Student: The target is acyl carrier protein from Eubacteriales: MALLQLTCNIYGIRMNTVDERLKTIILSTMRIGIDLEDIEEETDLINDLLFDSIQVLRLISRIEEEFAITIENEDSLVELVQNYGLLKGFIEKTVTGDSRC

The starting binder is this nanobody: EVQLVESGGGLVQAGGSLRLSCAASGFDLSPFAPYWYRQAPGKEREWVAAINVGGYTRYADSVKGRFTISRDNSKNTVYLQMNSLKPEDTAVYYCNVFEYIDVEGEEEYWGQGTQVTVSS

The predicted pose of the binder on its target:
Amino acid sequence: MALLQLTCNIYGIRMNTVDERLKTIILSTMRIGIDLEDIEEETDLINDLLFDSIQVLRLISRIEEEFAITIENEDSLVELVQNYGLLKGFIEKTVTGDSRC
Amino acid sequence: EVQLVESGGGLVQAGGSLRLSCAASGFDLSPFAPYWYRQAPGKEREWVAAINVGGYTRYADSVKGRFTISRDNSKNTVYLQMNSLKPEDTAVYYCNVFEYIDVEGEEEYWGQGTQVTVSS
């Protein structure tokens, strides 16, 4: 199920999952002290993790850089950042569509 | 001129309560999300509580249910109500805000801290 990242392994090198990489970016962007396990599928980055508008912009920039993607539909960003699972799914779908292993 | 001043600390017996205040001067606190941190002797500074501009709050697990952060923008002040205090809550308590310079740049403003000592 969550093994699409494994199909992009090069020469047998295991890469971190989108889940792991995305949580690392989120933790590096926030100012409250929580652990990786506290970010759940339904986590609302704005209301649960207290992201403000500048932190959302930082997060998007860091996601674009980490995953080498461009997020063009800004109208849906508020919905995505208010639900971690939707944000992760969006990234997974976008990376899989551009994948070259 | 930009200052955050914590007050309300002191010596209290275990199970007691204290209310800390963090008063801002030289700037308007209302567009900021203030944070409370604490630092016990010989330990790293740790996050305690936060409140954003919309009034949503978050707490460290160690204080959840016992501490309440609140703000009164008309007084340019943020508060930390501390109930059911334990000796392990003994620390210097600091308030802090971040001011953005740009998307990636920021300044931190810290108060001088207020000592809370909880005796058994």

Tutor: Every structure and change in binding here is predicted, not measured.

Student: Numbering each chain sequentially, what would you expect from R58N in the binder's CDR2?

Tutor: Stronger binding, probably. Like arginine, asparagine rests against target I32 and hydrogen-bonds to the backbone of target D48, though it gives up target L50, and binder Y35 loses contact with I32. A compact, neutral side chain may make that bond at less cost. This mutant becomes the parent.

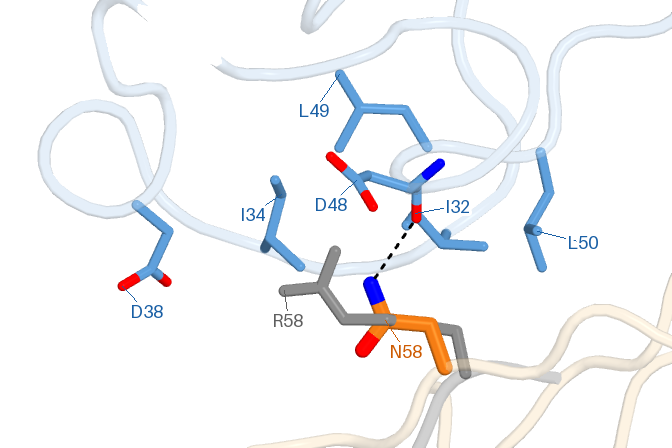
R58N near target I32, D48 and L50, with the old side chain gray, the new one orange and target residues blue. Each close-up shows one of several predicted models, with close polar atoms joined by dashes; a bond that most other predictions lack is treated as absent in the text.

Student: Should N58L with Y100S, in CDR3, be considered a gain-of-binding mutant?

Tutor: No, predicted binding falls sharply, and no reliable pose emerges. Leucine's side chain cannot hydrogen-bond to target D48, and serine is too small to replace a tyrosine lying against target R31, D52, I54 and R58. Either edit could be responsible.

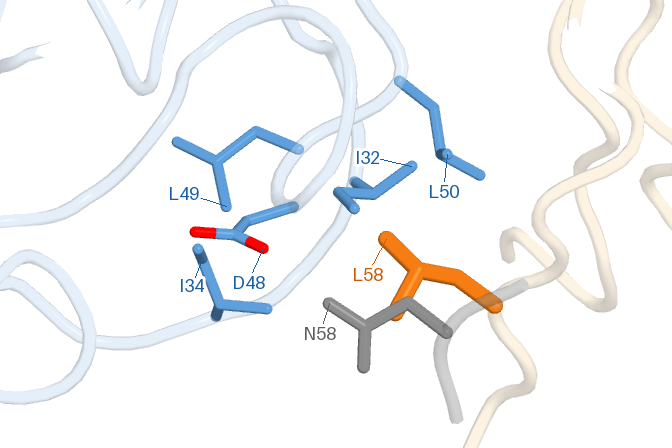
N58L with target I32, D48 and L50.

Student: Can you tell me whether T57F, in CDR2, improves or worsens binding?

Tutor: Neither; it looks neutral in the prediction. Both side chains only graze target L50, while binder N52 loses its packing on L50 and binder N58 on target I32. The parent keeps threonine.

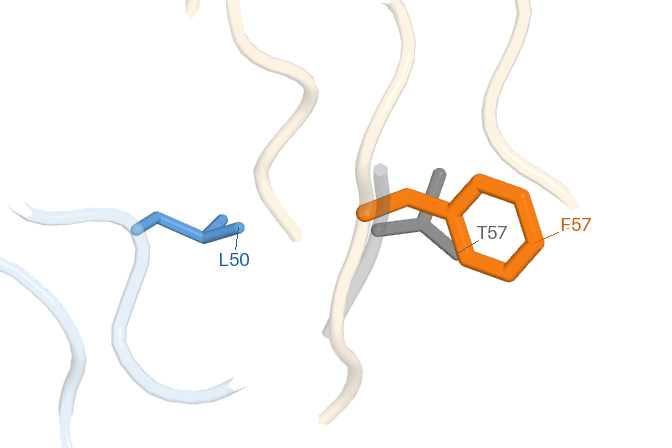
T57F beside target L50.

Student: What would you expect from N52L, in the same loop?

Tutor: Much weaker binding, likely. Asparagine sits against target L50, whereas the mutant cannot be placed with confidence. Leucine might seem a natural partner for another leucine, but this spot may need asparagine's shape or polarity.

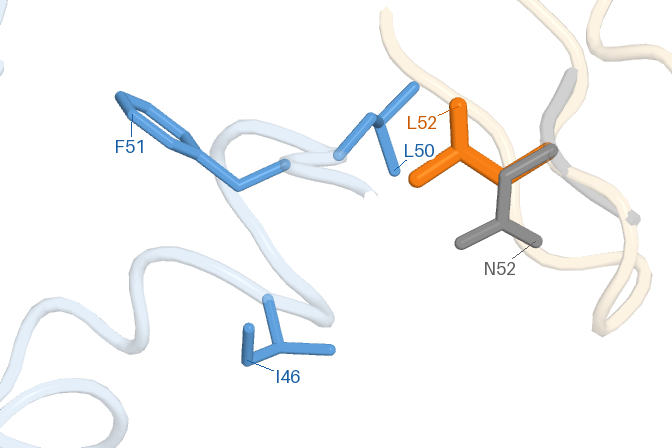
N52L laid onto the parent's pose, with target I46, L50 and F51.

Student: Does Y100W count as a gain?

Tutor: No, it is predicted to lose binding. Tyrosine hydrogen-bonds to target R31 and D52. Tryptophan keeps the D52 bond and reaches target Q55, and binder V103 gains contact with target R58. However, the R31 bond and the packing on D52 disappear, which may outweigh those additions.

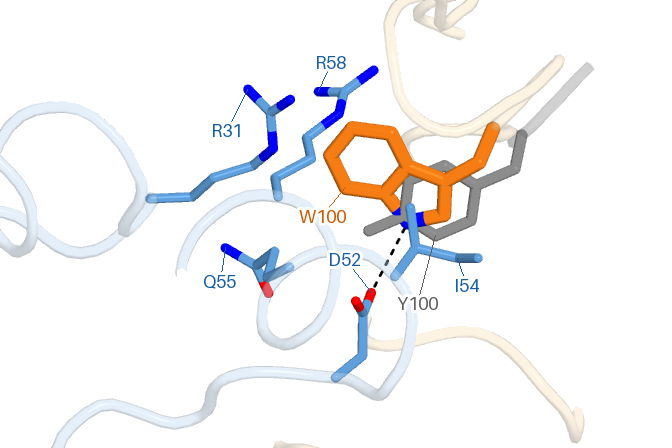
Y100W among target R31, D52, I54, Q55 and R58.

Student: Does E104F, in CDR3, improve or worsen binding?

Tutor: It worsens predicted binding. In this parent the glutamate only brushes target R58, as does phenylalanine, so the contacts don't explain the loss.

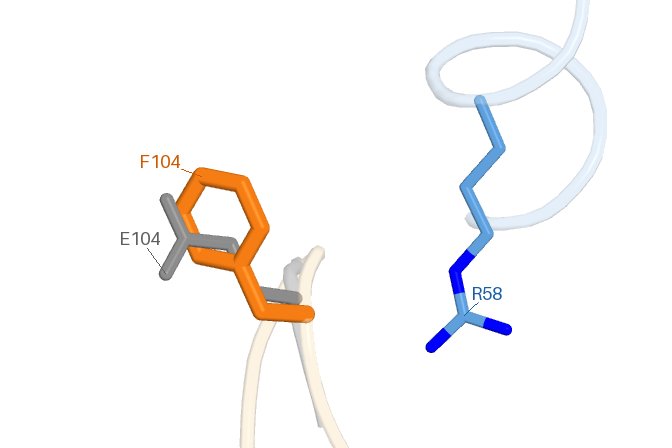
E104F near target R58.

Student: What if E106P were applied to CDR3?

Tutor: Expect far weaker binding. Glutamate forms salt bridges with target R31 and R58, while proline hardly reaches R58. Binder Y35 gains contact with target I32, and binder N52 a hydrogen bond to target I46, but these apparently cannot replace the charge pairing. Proline may also distort the loop.

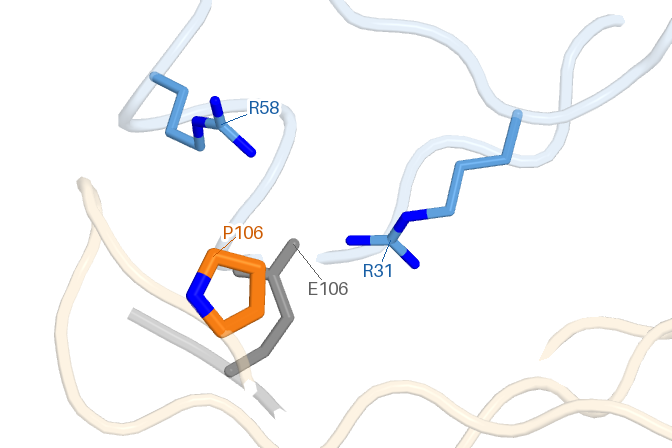
E106P with target R31 and R58.

Student: Is the neighbouring G105D a gain-of-binding edit?

Tutor: No, modelled binding is about the same. Glycine and aspartate both just skim target R58, so the added charge forms no salt bridge. The parent still carries only R58N.

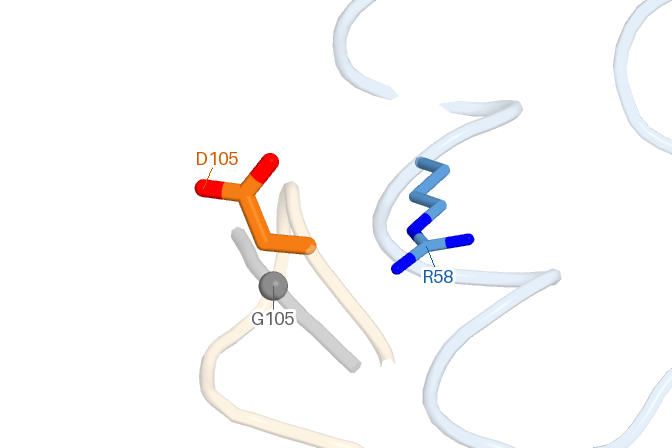
G105D near target R58.

Student: Do A33I, in CDR1, and Y100W together improve or worsen binding?

Tutor: They improve it, in the prediction. Alanine has no steady contact, but isoleucine reaches target L50 and D52. Tryptophan lies against target R31, D52, I54, Q55 and R58 and bonds to D52, while binder N52 gains hydrogen bonds to target N47 and the I46 backbone. Since Y100W alone hurts this same parent, isoleucine seems to make the difference, perhaps by filling a gap, though the edits may cooperate. Both enter the parent.

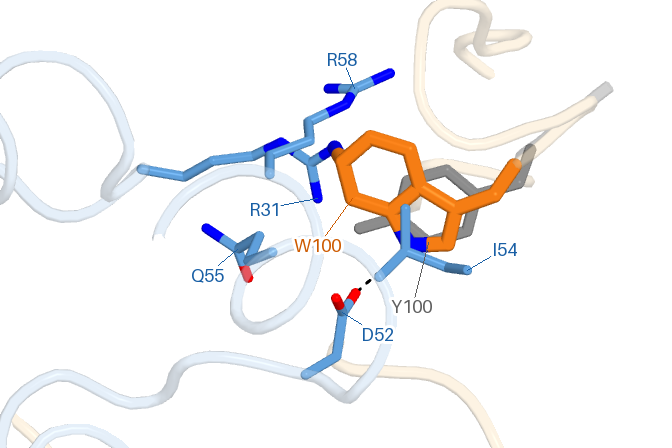
Y100W in the double mutant, with target R31, D52, I54, Q55 and R58.

Student: What would you expect from F98Y, in CDR3?

Tutor: Expect roughly unchanged binding. Either ring rests on target R31, and the hydroxyl finds no new partner. Phenylalanine stays.

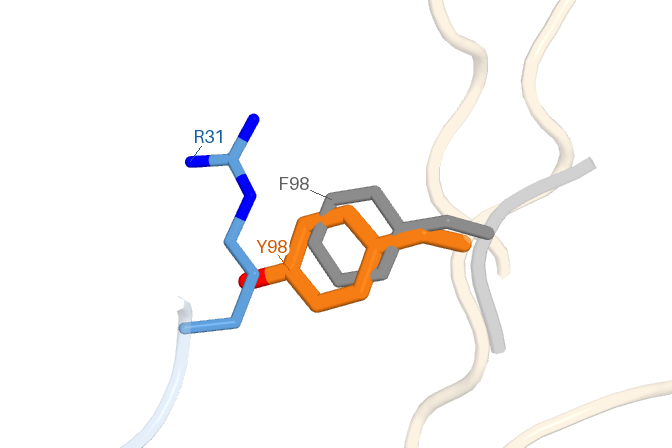
F98Y beside target R31.

Student: Should F98E be considered a gain?

Tutor: No, computed binding drops steeply, even though glutamate stays against target R31 and adds a salt bridge. With phenylalanine and tyrosine both tolerated, the ring probably matters more than charge pairing, and burying a carboxylate can be costly.

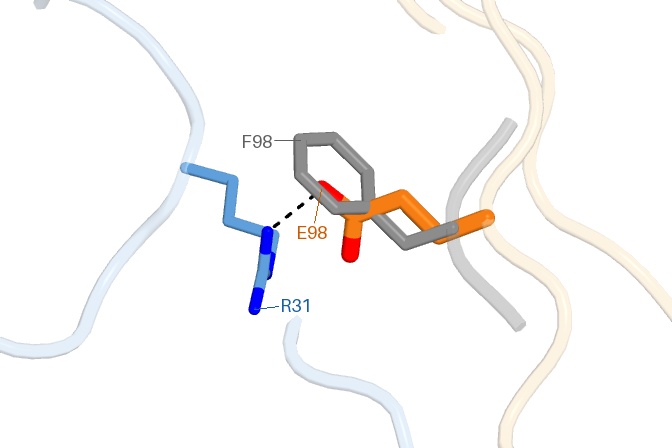
F98E beside target R31.

Student: Does Y35K, in CDR1, help or hurt?

Tutor: It hurts predicted binding badly. Tyrosine lies against target R31 and I32, and with lysine there is no convincing pose. Losing the ring could explain that, as could a positive charge beside R31.

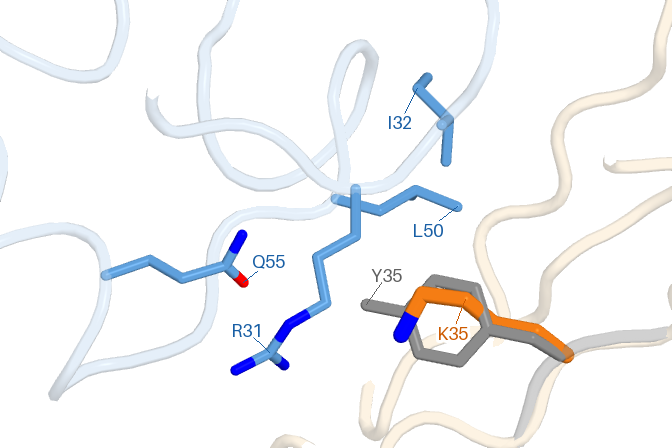
Y35K laid onto the parent's pose, with target R31, I32, L50 and Q55.

Student: What would you expect from Y56I in CDR2 with D102S in CDR3?

Tutor: Much weaker binding, likely. Isoleucine keeps tyrosine's contact with target N47 and adds L50, while either residue at binder position 102 only grazes target I54 and R58. Binder E104 gains a salt bridge with target R62, but binder I33 loses target L50 and D52, and binder N52 its bond to target I46. That disruption may be the cost, though this mutant cannot separate the edits.

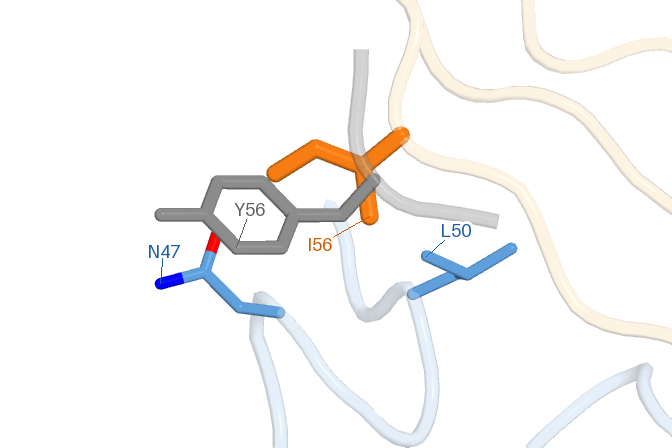
Y56I with target N47 and L50.

Student: Is G105V a gain-of-binding edit?

Tutor: Yes, it is predicted to gain binding, and it joins the parent. Glycine's backbone hydrogen bond to target R58 disappears, and valine makes no lasting contact. Binder N58 picks up target L50, and binder W100 trades packing on target R31, Q55 and R58 for S53. Valine may favor a different loop shape, but the contacts offer no clear explanation.

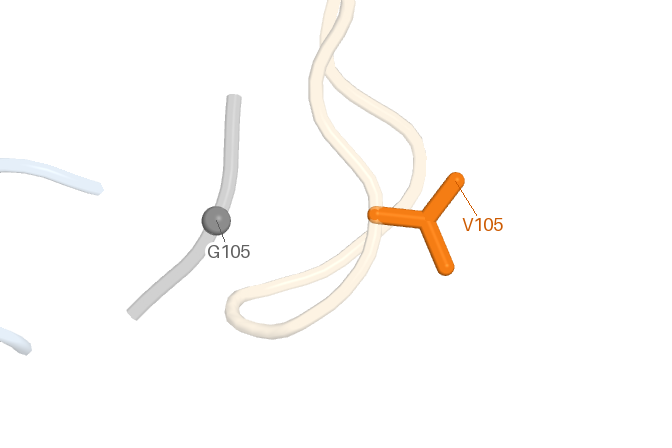
G105V, with the old binder laid onto the new pose and no target residue close enough to draw.

Student: Can you tell me whether E106L improves or worsens binding?

Tutor: It worsens it, as modelled. Leucine scarcely meets target R31, and the salt bridges to R31 and R58 vanish. Binder N58 lets go of target L50, and binder W100 shifts from target S53 back to Q55 and R58. As with proline, losing the charge appears costly, even though glutamate sits near the like-charged target D52.

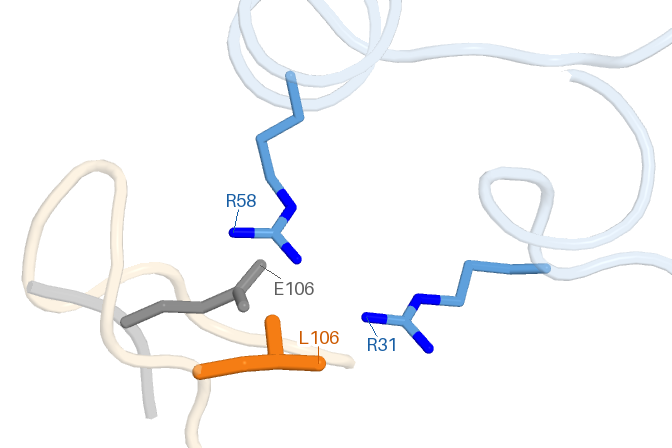
E106L with target R31 and R58.

Student: What would you expect from D102S alone?

Tutor: Expect little change in binding. Both residues merely brush target I54, and the parent keeps aspartate. This points to Y56I as the likelier cause of the earlier pair's loss, although the parent has changed since.

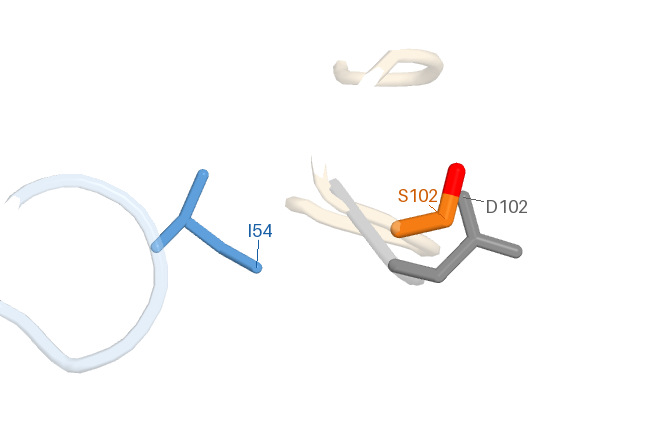
D102S near target I54.

Student: Should Y35M be considered a gain?

Tutor: No, it shows a large predicted loss, with no dependable pose. Methionine is uncharged, so repulsion cannot explain both this and the lysine result. Tyrosine's broad ring against target R31 and I32 is probably what both lack.

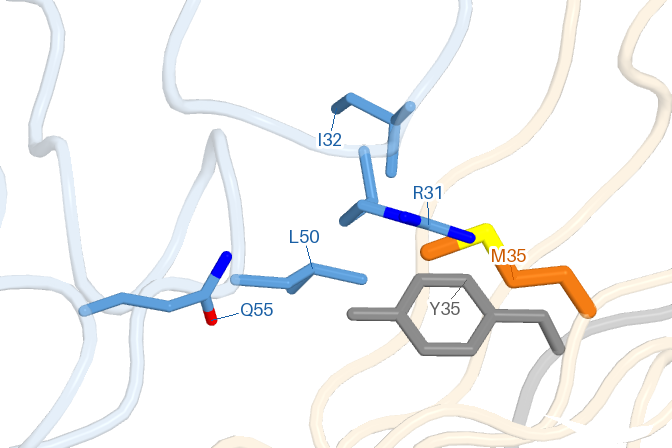
Y35M with target R31, I32, L50 and Q55.

Student: Does N52P improve or worsen binding?

Tutor: It greatly worsens predicted binding and leaves the pose uncertain. In this parent, asparagine touches target L50 and hydrogen-bonds to target N47 and the I46 backbone. Proline, like leucine, lacks the side-chain amide, and it may also bend CDR2.

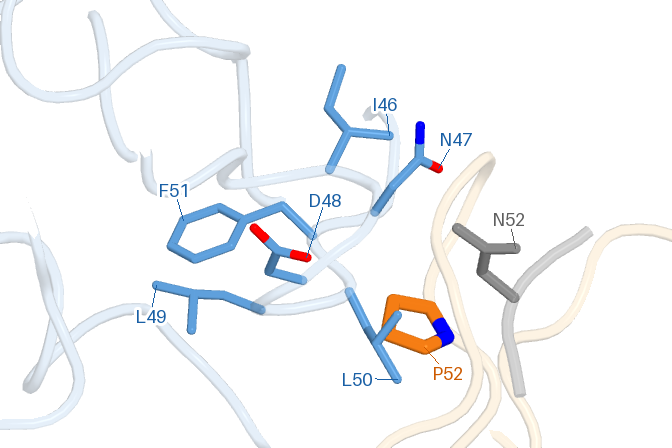
N52P laid onto the parent's pose, with target I46, N47 and L50.

Student: Which design comes out best overall?

Tutor: The one carrying A33I, R58N, Y100W and G105V. It is predicted to bind far better than the start, with a confidently modelled interface. Its sequence is: EVQLVESGGGLVQAGGSLRLSCAASGFDLSPFIPYWYRQAPGKEREWVAAINVGGYTNYADSVKGRFTISRDNSKNTVYLQMNSLKPEDTAVYYCNVFEWIDVEVEEEYWGQGTQVTVSS

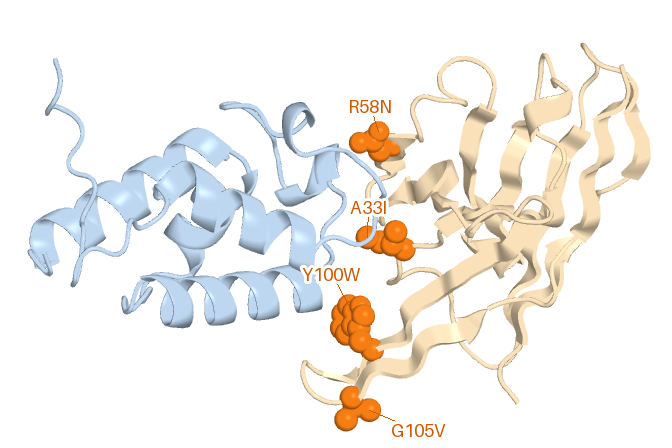
The final complex, with the target pale blue, the binder pale orange and side chains that differ from the start as orange spheres.

Student: What does this target want from a binder?

Tutor: Around target R31, the predictions favor aromatic rings and a well-placed negative charge: tyrosine at binder position 35, phenylalanine or tyrosine at 98, and glutamate at 106, which also pairs with target R58. Binder Y37 bonds to the R31 backbone and binder W47 covers target I32, G33 and I34, though neither framework residue is tested by an edit.

Along the target's stretch from I46 to D52, they favor compact hydrogen-bonding asparagines at binder positions 52 and 58, and probably tyrosine at 56. Isoleucine at 33 adds packing there and is favored together with tryptophan at 100. Valine at 105 appears to help indirectly.

The predictions argue against removing the rings at binder positions 35 and 98, the amide at 52 or the charge at 106, and against Y100W on its own. Adding a ring at the fringe, at 57 or 104, brings no predicted benefit, and even a new salt bridge can be a poor trade for an aromatic side chain.